# Substitutions in a minibinder against RsfS

The target was the bacterial ribosomal silencing factor RsfS.

Target sequence: MRENLAEAIQTNQAATEICSSILNSCKDAKGQDLKLLSISEISDVADYFVIVSGRSDRQVQGIANRILEDLAIRGIKPFSLEGLEKGHWVLMDFGDIVVHVFYEPQREYYDLEGLWAKAPRVAL

Starting binder sequence: MSRRELRELFEEVRRRLQEELERHPDEEPLRRLVKFISRALDDIDGSELGKLESAVLSEILMVILPEVKRVLEEVKEEVRAA

Structure prediction before any mutation:
């Protein structure tokens, strides 16, 4: 399963390692409805969006903090981090990968995934 | 950036998208972008559910602007090719 993710993210070993760490952190923190969108064919904003939900603002904060802690062990920090204080929509920009940690009602309300309906979903 | 400034930027983006949507009402990507921007404007105007931090709204705009530009350019290219 994790080896298949590395194959799906073909072009950049560092991005593959970062993305794998993020996905594992989300699973370990019991994130809901985890999705990986391949954006690179469609937009220059990133190569991937990671999208995951928490059932509460505290769980959102917990998922985001787990991602940060696990990547910090590898010496990796985001270029920007917004929304952690309220835990409604945390945006974590790692350059090639942008992570969206949503409080569940916020994810449904905004429907970010709908904007990127044409983006391939990577099988997890 | 202040919430007033963010509101003005989101409104301007929506206005440009709506102008294009009037010309091309069947363009699904335009409709989705207009909906998304309207939800952000509802948040800025203070709905209970959607009160995001201004810094989050600013970052959302930065993420969305390249997609707005891409969709508008794609629609213009289709018109010119026809």
């Amino acid at each position: 399963m994790r080896e298949n993710l590395a194959e799906a993210i073909q072009t950049n070993q560092a991005a593959t390692e970062i993305c794998s760490s993020i996905l594992n952190s989300c699973k370990d923190a019991k994130g809901q409805d985890l999705k990986l969108l391949s954006i690179s064919e469609i937009s220059d904003v990133a190569d991937y969006f990671v999208i995951v939900s928490g059932r509460s603002d505290r769980q959102v904060q917990g998922i985001a903090n787990r991602i940060l802690e696990d990547l910090a062990i590898r010496g990796i920090k985001p270029f920007s981090l917004e929304g952690l204080e309220k835990g409604h929509w945390v945006l974590m920009d790692f350059g090639d990968i942008v992570v969206h940690v949503f409080y569940e009602p916020q994810r449904e309300y905004y429907d970010l995934e709908g904007l990127w309906a044409k983006a391939p979903r990577v099988a997890l | 950036m202040s919430r007033r400034e963010l509101r003005e930027l989101f409104e301007e983006v929506r206005r440009r998208l709506q102008e294009e949507l009037e010309r091309h009402p069947d363009e699904e990507p335009l409709r989705r972008l207009v909906k998304f921007i309207s939800r952000a404007l509802d948040d800025i105007d203070g709905s209970e559910l959607g009160k995001l931090e201004s810094a989050v709204l600013s970052e959302i705009l930065m993420v969305i602007l390249p997609e707005v530009k891409r969709v508008l350019e794609e629609v213009k290219e289709e018109v010119r090719a026809a």

All structures and binding outcomes described here were computed, and none was measured experimentally.

## Step 1: Asparagine in place of Arg32, glutamate in place of Asp42

The starting binder served as the parent, meaning the best design so far. In its second helix, Arg32 hydrogen-bonded to the backbone of target Gly114, and Asp42 to target Tyr109. With both substituted, predicted binding was much weaker.

The new residues kept those bonds, but despite some new contacts elsewhere, the binder lost its hydrogen bonds to target Lys86 and its packing against Trp116, suggesting a shifted fit. Like every variant that did not improve on its parent, this one was discarded.

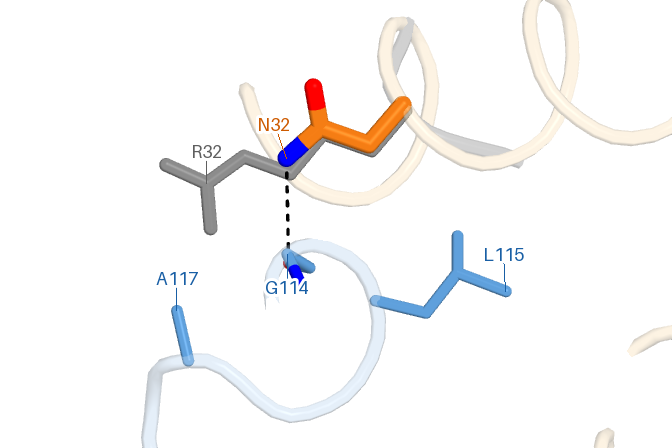
Asparagine (orange) in place of Arg32 (gray), with target Gly114, Leu115 and Ala117 (blue). These views use one predicted model apiece and draw its polar contacts as dashes; only those that persist from model to model count as bonds in the text.

## Step 2: Serine in place of Glu53

Glu53, in the binder's loop, lay against target Gly83 and Lys86 and hydrogen-bonded to the latter's backbone. The serine variant was expected to be a much weaker binder. Serine only grazed Lys86, and binder Phe36 lost contact with target Trp89. The side chain was probably too short to secure the loop.

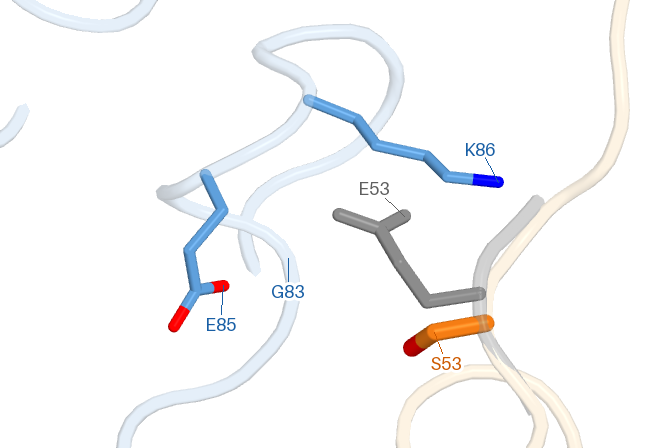
Serine in place of Glu53, with target Gly83, Glu85 and Lys86.

## Step 3: Glutamate in place of Met62

Met62, in the binder's third helix, made no lasting target contact. Predicted binding was essentially unchanged, and methionine was retained. Glutamate also stayed clear of the target, which probably explained the tolerance, although binder Asp42 lost its bond to target Tyr109.

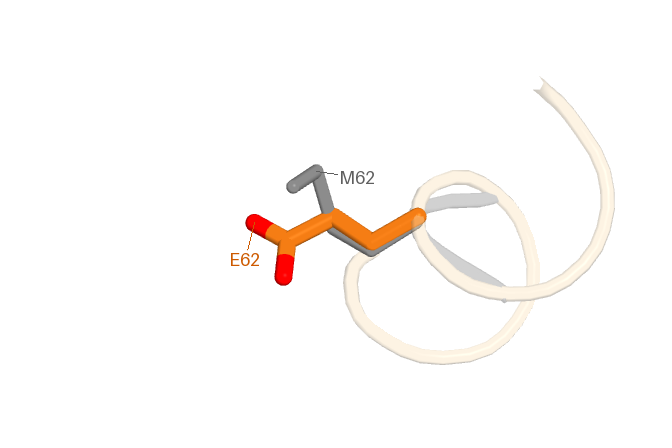
Glutamate in place of Met62, with no target residue near enough to draw.

## Step 4: Aspartate in place of Glu53

This substitution kept the charge but shortened the side chain that met target Gly83 and Lys86. Predicted binding was weaker, though less so than with serine. Aspartate formed a salt bridge with Lys86 but lost the backbone hydrogen bond and the Gly83 contact. Charge apparently compensated only partly for lost reach.

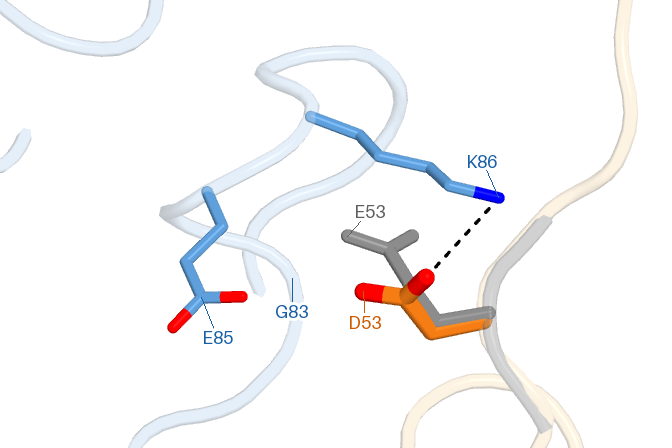
Aspartate in place of Glu53, with target Gly83, Glu85 and Lys86.

## Step 5: Isoleucine in place of Leu33, leucine in place of Ala40 and Ile60, phenylalanine in place of Leu52

Binder Leu33 touched target Leu115, while Ala40 brushed target Tyr110. Binder Leu52 and Ile60 both rested on target Trp89, with Leu52 also reaching Tyr110. The variant was expected to be a far weaker binder. It could not be placed reliably on the target; reshaping so much hydrophobic surface may have spoiled the fit.

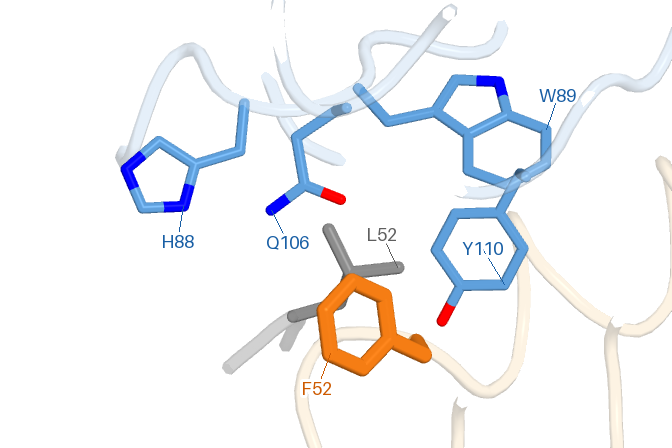
Phenylalanine in place of Leu52, overlaid on the parent's pose, with target His88, Trp89 and Tyr110.

## Step 6: Isoleucine in place of Leu49, valine in place of Arg70

In the binder's loop, Leu49 lay against target Tyr109 and hydrogen-bonded through its backbone to target Gln106. Arg70, in the third helix, touched target Ile42. Predicted binding became much weaker, and no dependable complex emerged. Isoleucine's branching near the backbone or valine's short reach could have been responsible.

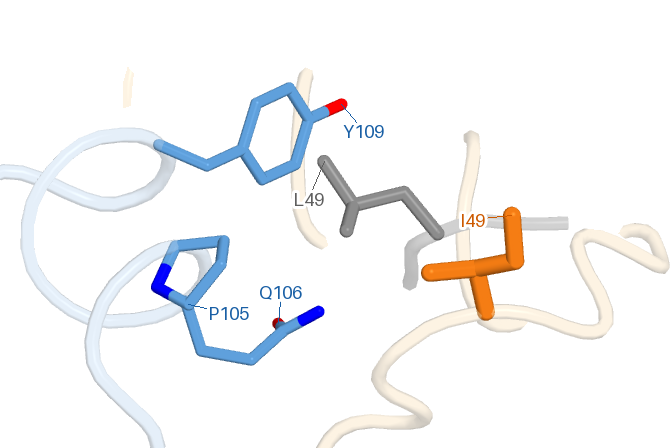
Isoleucine in place of Leu49, with target Pro105, Gln106 and Tyr109.

## Step 7: Lysine in place of Arg39, aspartate in place of Glu53

Arg39, in the binder's second helix, lay along target Tyr109 and Tyr110 and hydrogen-bonded to both backbones, while Glu53 held target Gly83 and Lys86. This variant was expected to be a weaker binder. Lysine still contacted both tyrosines and bonded to Tyr109, but aspartate scarcely reached Lys86. Since aspartate alone had a similar cost, it was the likelier cause.

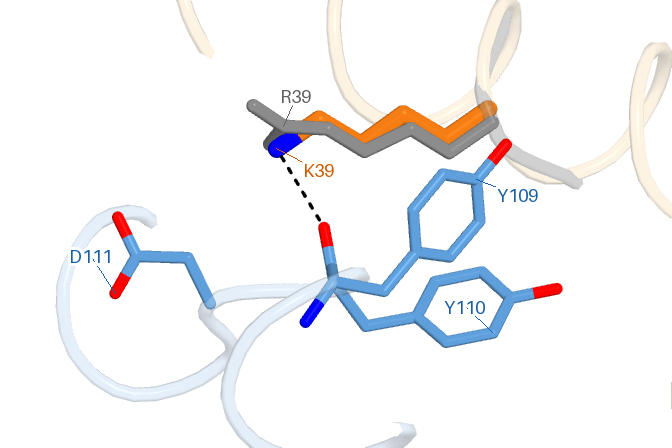
Lysine in place of Arg39, with target Tyr109, Tyr110 and Asp111.

## Step 8: Glutamine in place of Arg32, alanine in place of Phe36

Binder Arg32 bonded to target Gly114, and one helical turn away, Phe36 nestled among target Trp89, Tyr110, Leu112 and Leu115. Predicted binding was far weaker, with no trustworthy binding geometry. Removing the ring plausibly left this hydrophobic patch unfilled, although neither substitution was tested alone.

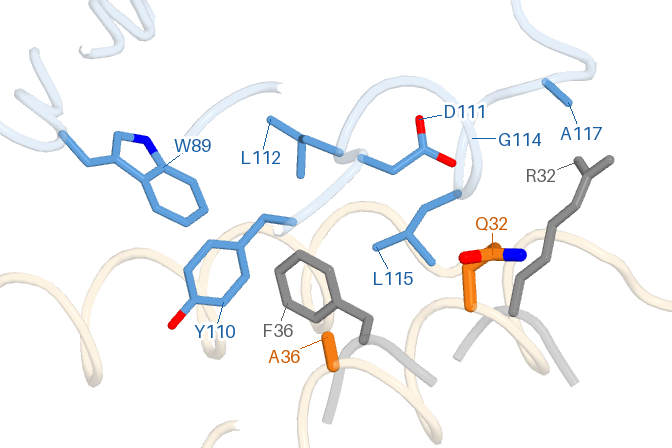
Alanine in place of Phe36 and glutamine in place of Arg32, overlaid on the parent's pose, with target Trp89, Tyr110, Gly114 and Leu115.

## Step 9: Leucine in place of Glu67

Glu67, in the binder's third helix, rested against target Trp116. The leucine variant was expected to be a stronger binder and became the parent. Leucine kept that contact and added target Leu115. A nonpolar side chain probably suited these hydrophobic neighbours better than a carboxylate, which is costly to withdraw from water.

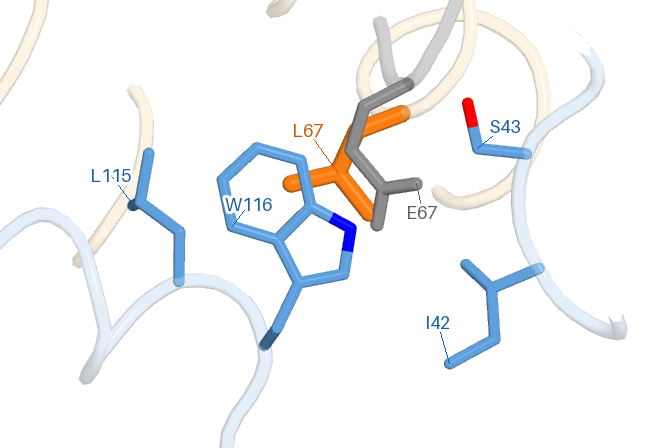
Leucine in place of Glu67, with target Ile42, Leu115 and Trp116.

## Step 10: Serine in place of Asp43, valine in place of Ile64

Binder Asp43 and Ile64 only skimmed target Tyr110 and Leu115, respectively. Predicted binding stayed about the same, so neither substitution was kept. Serine gained a hydrogen bond to Tyr110 and valine remained peripheral, suggesting that an added bond need not bring a net gain.

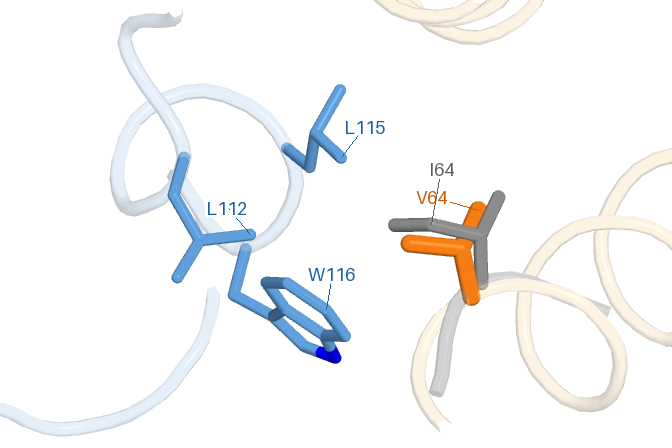
Valine in place of Ile64, with target Leu112, Leu115 and Trp116.

## Step 11: Glutamine in place of Phe36, glutamate in place of Ala40, asparagine in place of Asp42, leucine in place of Glu74

Binder Phe36 filled the hydrophobic patch, Ala40 and Asp42 lightly touched the target tyrosines, and Glu74 had no stable partner. Predicted binding was much weaker, and the binder's placement was uncertain. Polar groups at positions 36 and 40 probably suited this largely nonpolar surface poorly.

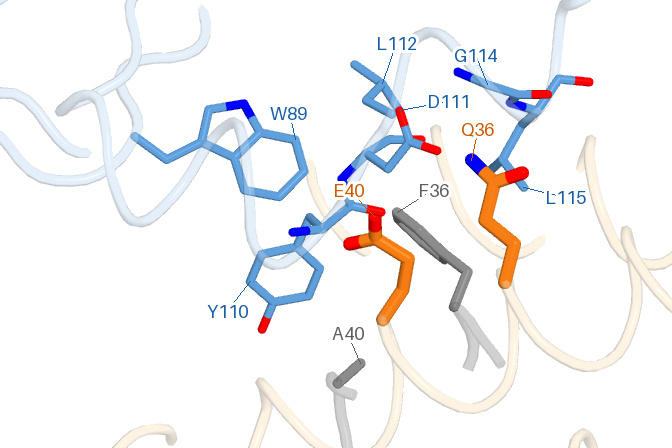
Glutamine in place of Phe36 and glutamate in place of Ala40, overlaid on the parent's pose, with target Trp89, Tyr110 and Leu115.

## Step 12: Glutamine in place of Ile60

Ile60, in the binder's third helix, sat against target Trp89. This substitution alone was expected to make a far weaker binder. No reliable complex was obtained, but the result suggested that the tryptophan needed a hydrophobic partner here.

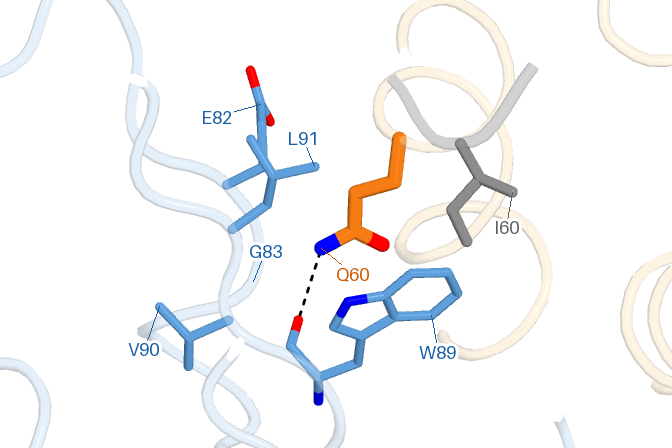
Glutamine in place of Ile60, with target Glu82, Trp89 and Leu91.

## Step 13: Methionine in place of Leu33, arginine in place of Asp43

Along the binder's second helix, Leu33 met target Leu115 and Asp43 grazed target Tyr110. Predicted binding proved far weaker. Without a credible arrangement of the complex, the effects of flexible methionine and bulky, oppositely charged arginine remained unresolved.

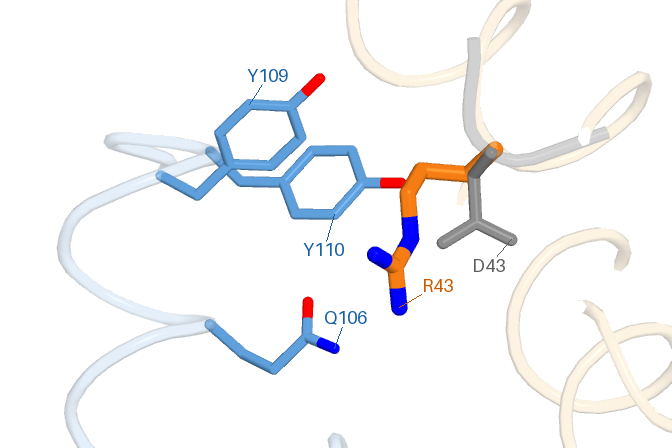
Arginine in place of Asp43, overlaid on the parent's pose, with target Gln106, Tyr109 and Tyr110.

## Step 14: Isoleucine in place of Phe36, tryptophan in place of Arg39, leucine in place of Pro66, tyrosine in place of Glu74

In the parent, Phe36 occupied the hydrophobic patch, Arg39 lined the target tyrosines, Pro66 touched target Val45, and Glu74 was unengaged. The variant was expected to be a much weaker binder and had no well-defined placement. Isoleucine may have been a poor substitute for the broad phenyl ring, but the other substitutions could also have contributed.

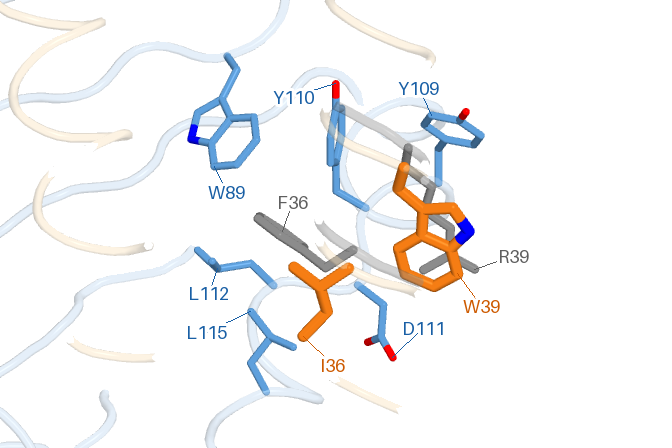
Isoleucine in place of Phe36 and tryptophan in place of Arg39, overlaid on the parent's pose, with target Trp89, Tyr109 and Tyr110.

## Step 15: Isoleucine in place of Ala55, tyrosine in place of Glu74

In the binder's third helix, Ala55 touched target Glu82, while Glu74 lacked a regular contact. Predicted binding was much weaker. Isoleucine still met Glu82, tyrosine found no partner, and binder Glu53 lost target Gly83, as it had harmlessly in step 10. The contacts did not explain so large a decline.

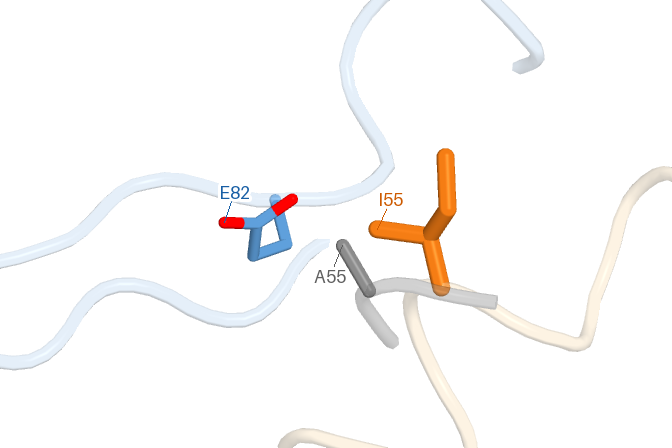
Isoleucine in place of Ala55, with target Glu82.

## Step 16: Tyrosine in place of Ile60, phenylalanine in place of Leu67

Binder Ile60 contacted target Trp89, and Leu67 spanned target Leu115 and Trp116. The aromatic pair was expected to give a far weaker binder. Tyrosine reached target Phe49, Trp89, Leu91, His100 and Leu112 and hydrogen-bonded to Trp116. However, the new phenylalanine made no lasting contact, and binder Arg70 left target Ile42. The added bulk may have levered this part of the helix away.

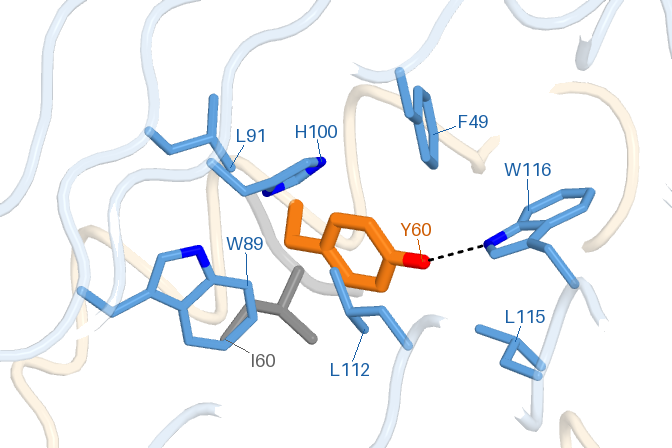
Tyrosine in place of Ile60, with target Phe49, Trp89, His100 and Trp116.

## Step 17: Methionine in place of Lys51, threonine in place of Arg70

Binder loop residue Lys51 brushed target Lys86 and His88, while Arg70 leaned on target Ile42. Predicted binding was weaker. Methionine made only glancing contacts, and threonine hardly reached Ile42, a loss of packing that may have contributed.

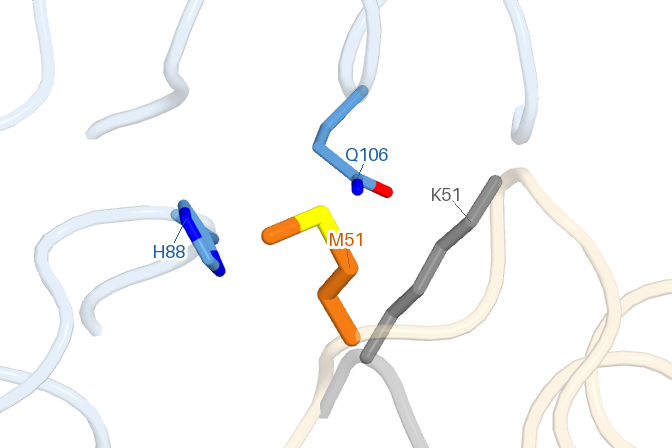
Methionine in place of Lys51, with target His88 and Gln106.

## Step 18: Aspartate in place of Ser38, lysine in place of Arg39

Binder Ser38 had no persistent contact, whereas Arg39 lay against target Tyr109 and Tyr110 and bonded to the Tyr109 backbone. Predicted binding was stronger, and both substitutions were carried forward. Lysine reproduced arginine's contacts and aspartate stayed off the target. Binder Leu49 gained packing with target Gln106, while Arg70 lost target Ile42. These changes offered no clear explanation, and neither substitution could be credited alone.

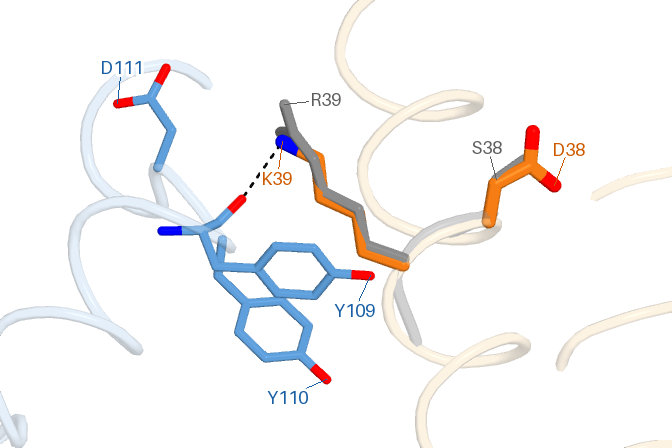
Lysine in place of Arg39 and aspartate in place of Ser38, with target Tyr109, Tyr110 and Asp111.

## Step 19: Tyrosine in place of Phe10, serine in place of Ala55, lysine in place of Glu59, leucine in place of Val63

Phe10, in the binder's first helix, lay outside the interface. In its third helix, Ala55 touched target Glu82, Glu59 grazed target Ser80 and Leu91, and Val63 met target Phe49. The variant was expected to be a stronger binder and was adopted.

Tyrosine remained uninvolved, serine hydrogen-bonded to Glu82, and leucine contacted target Val45 and Val98. Lysine lay along Leu91 and formed a salt bridge with target Asp93, which had been close to Glu59 in the starting design. Turning that repulsion into attraction plausibly helped, although its contribution was not isolated.

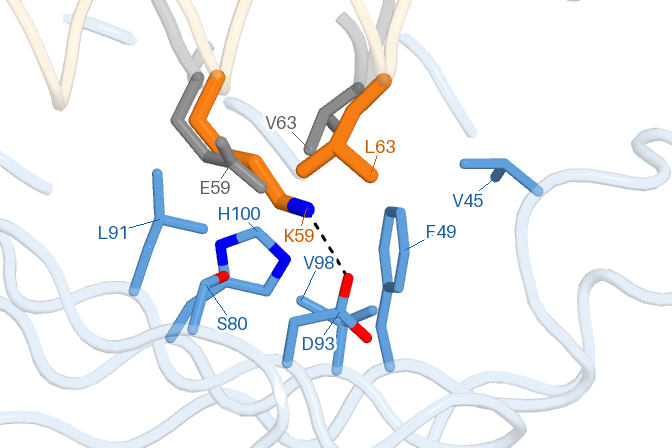
Leucine in place of Val63 and lysine in place of Glu59, with target Val45, Leu91, Asp93 and Val98.

## The final design and the preferences of RsfS

The best design combined steps 9, 18 and 19. Its interface was modelled with confidence, and its predicted binding was far stronger than that of the starting binder.

Final binder sequence: MSRRELRELYEEVRRRLQEELERHPDEEPLRRLVKFIDKALDDIDGSELGKLESSVLSKILMLILPLVKRVLEEVKEEVRAA

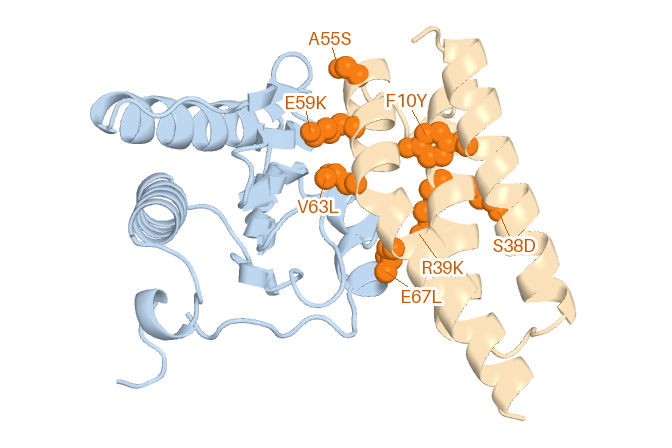
The final complex, with the target pale blue, the binder pale orange and the substituted side chains as orange spheres.

The predictions favored a hydrophobic centre, with binder Phe36, Leu52, Val56 and Ile60 around target Trp89, binder Leu33 against target Leu115, and leucine at position 67 spanning target Leu115 and Trp116. At the edges, they favored glutamate's reach at position 53 toward target Lys86, and a long basic side chain at 39 along target Tyr109 and Tyr110. Binder Ser55, Lys59 and Leu63 were favored as part of one group, offering a hydroxyl to target Glu82, a positive charge to target Asp93, and nonpolar surface to target Val45 and Val98.

The clearest things to avoid were shortening binder Glu53 and putting polar glutamine at position 60. Combined substitutions also argued, less directly, against removing the Phe36 ring or crowding positions 60 and 67 with aromatic side chains.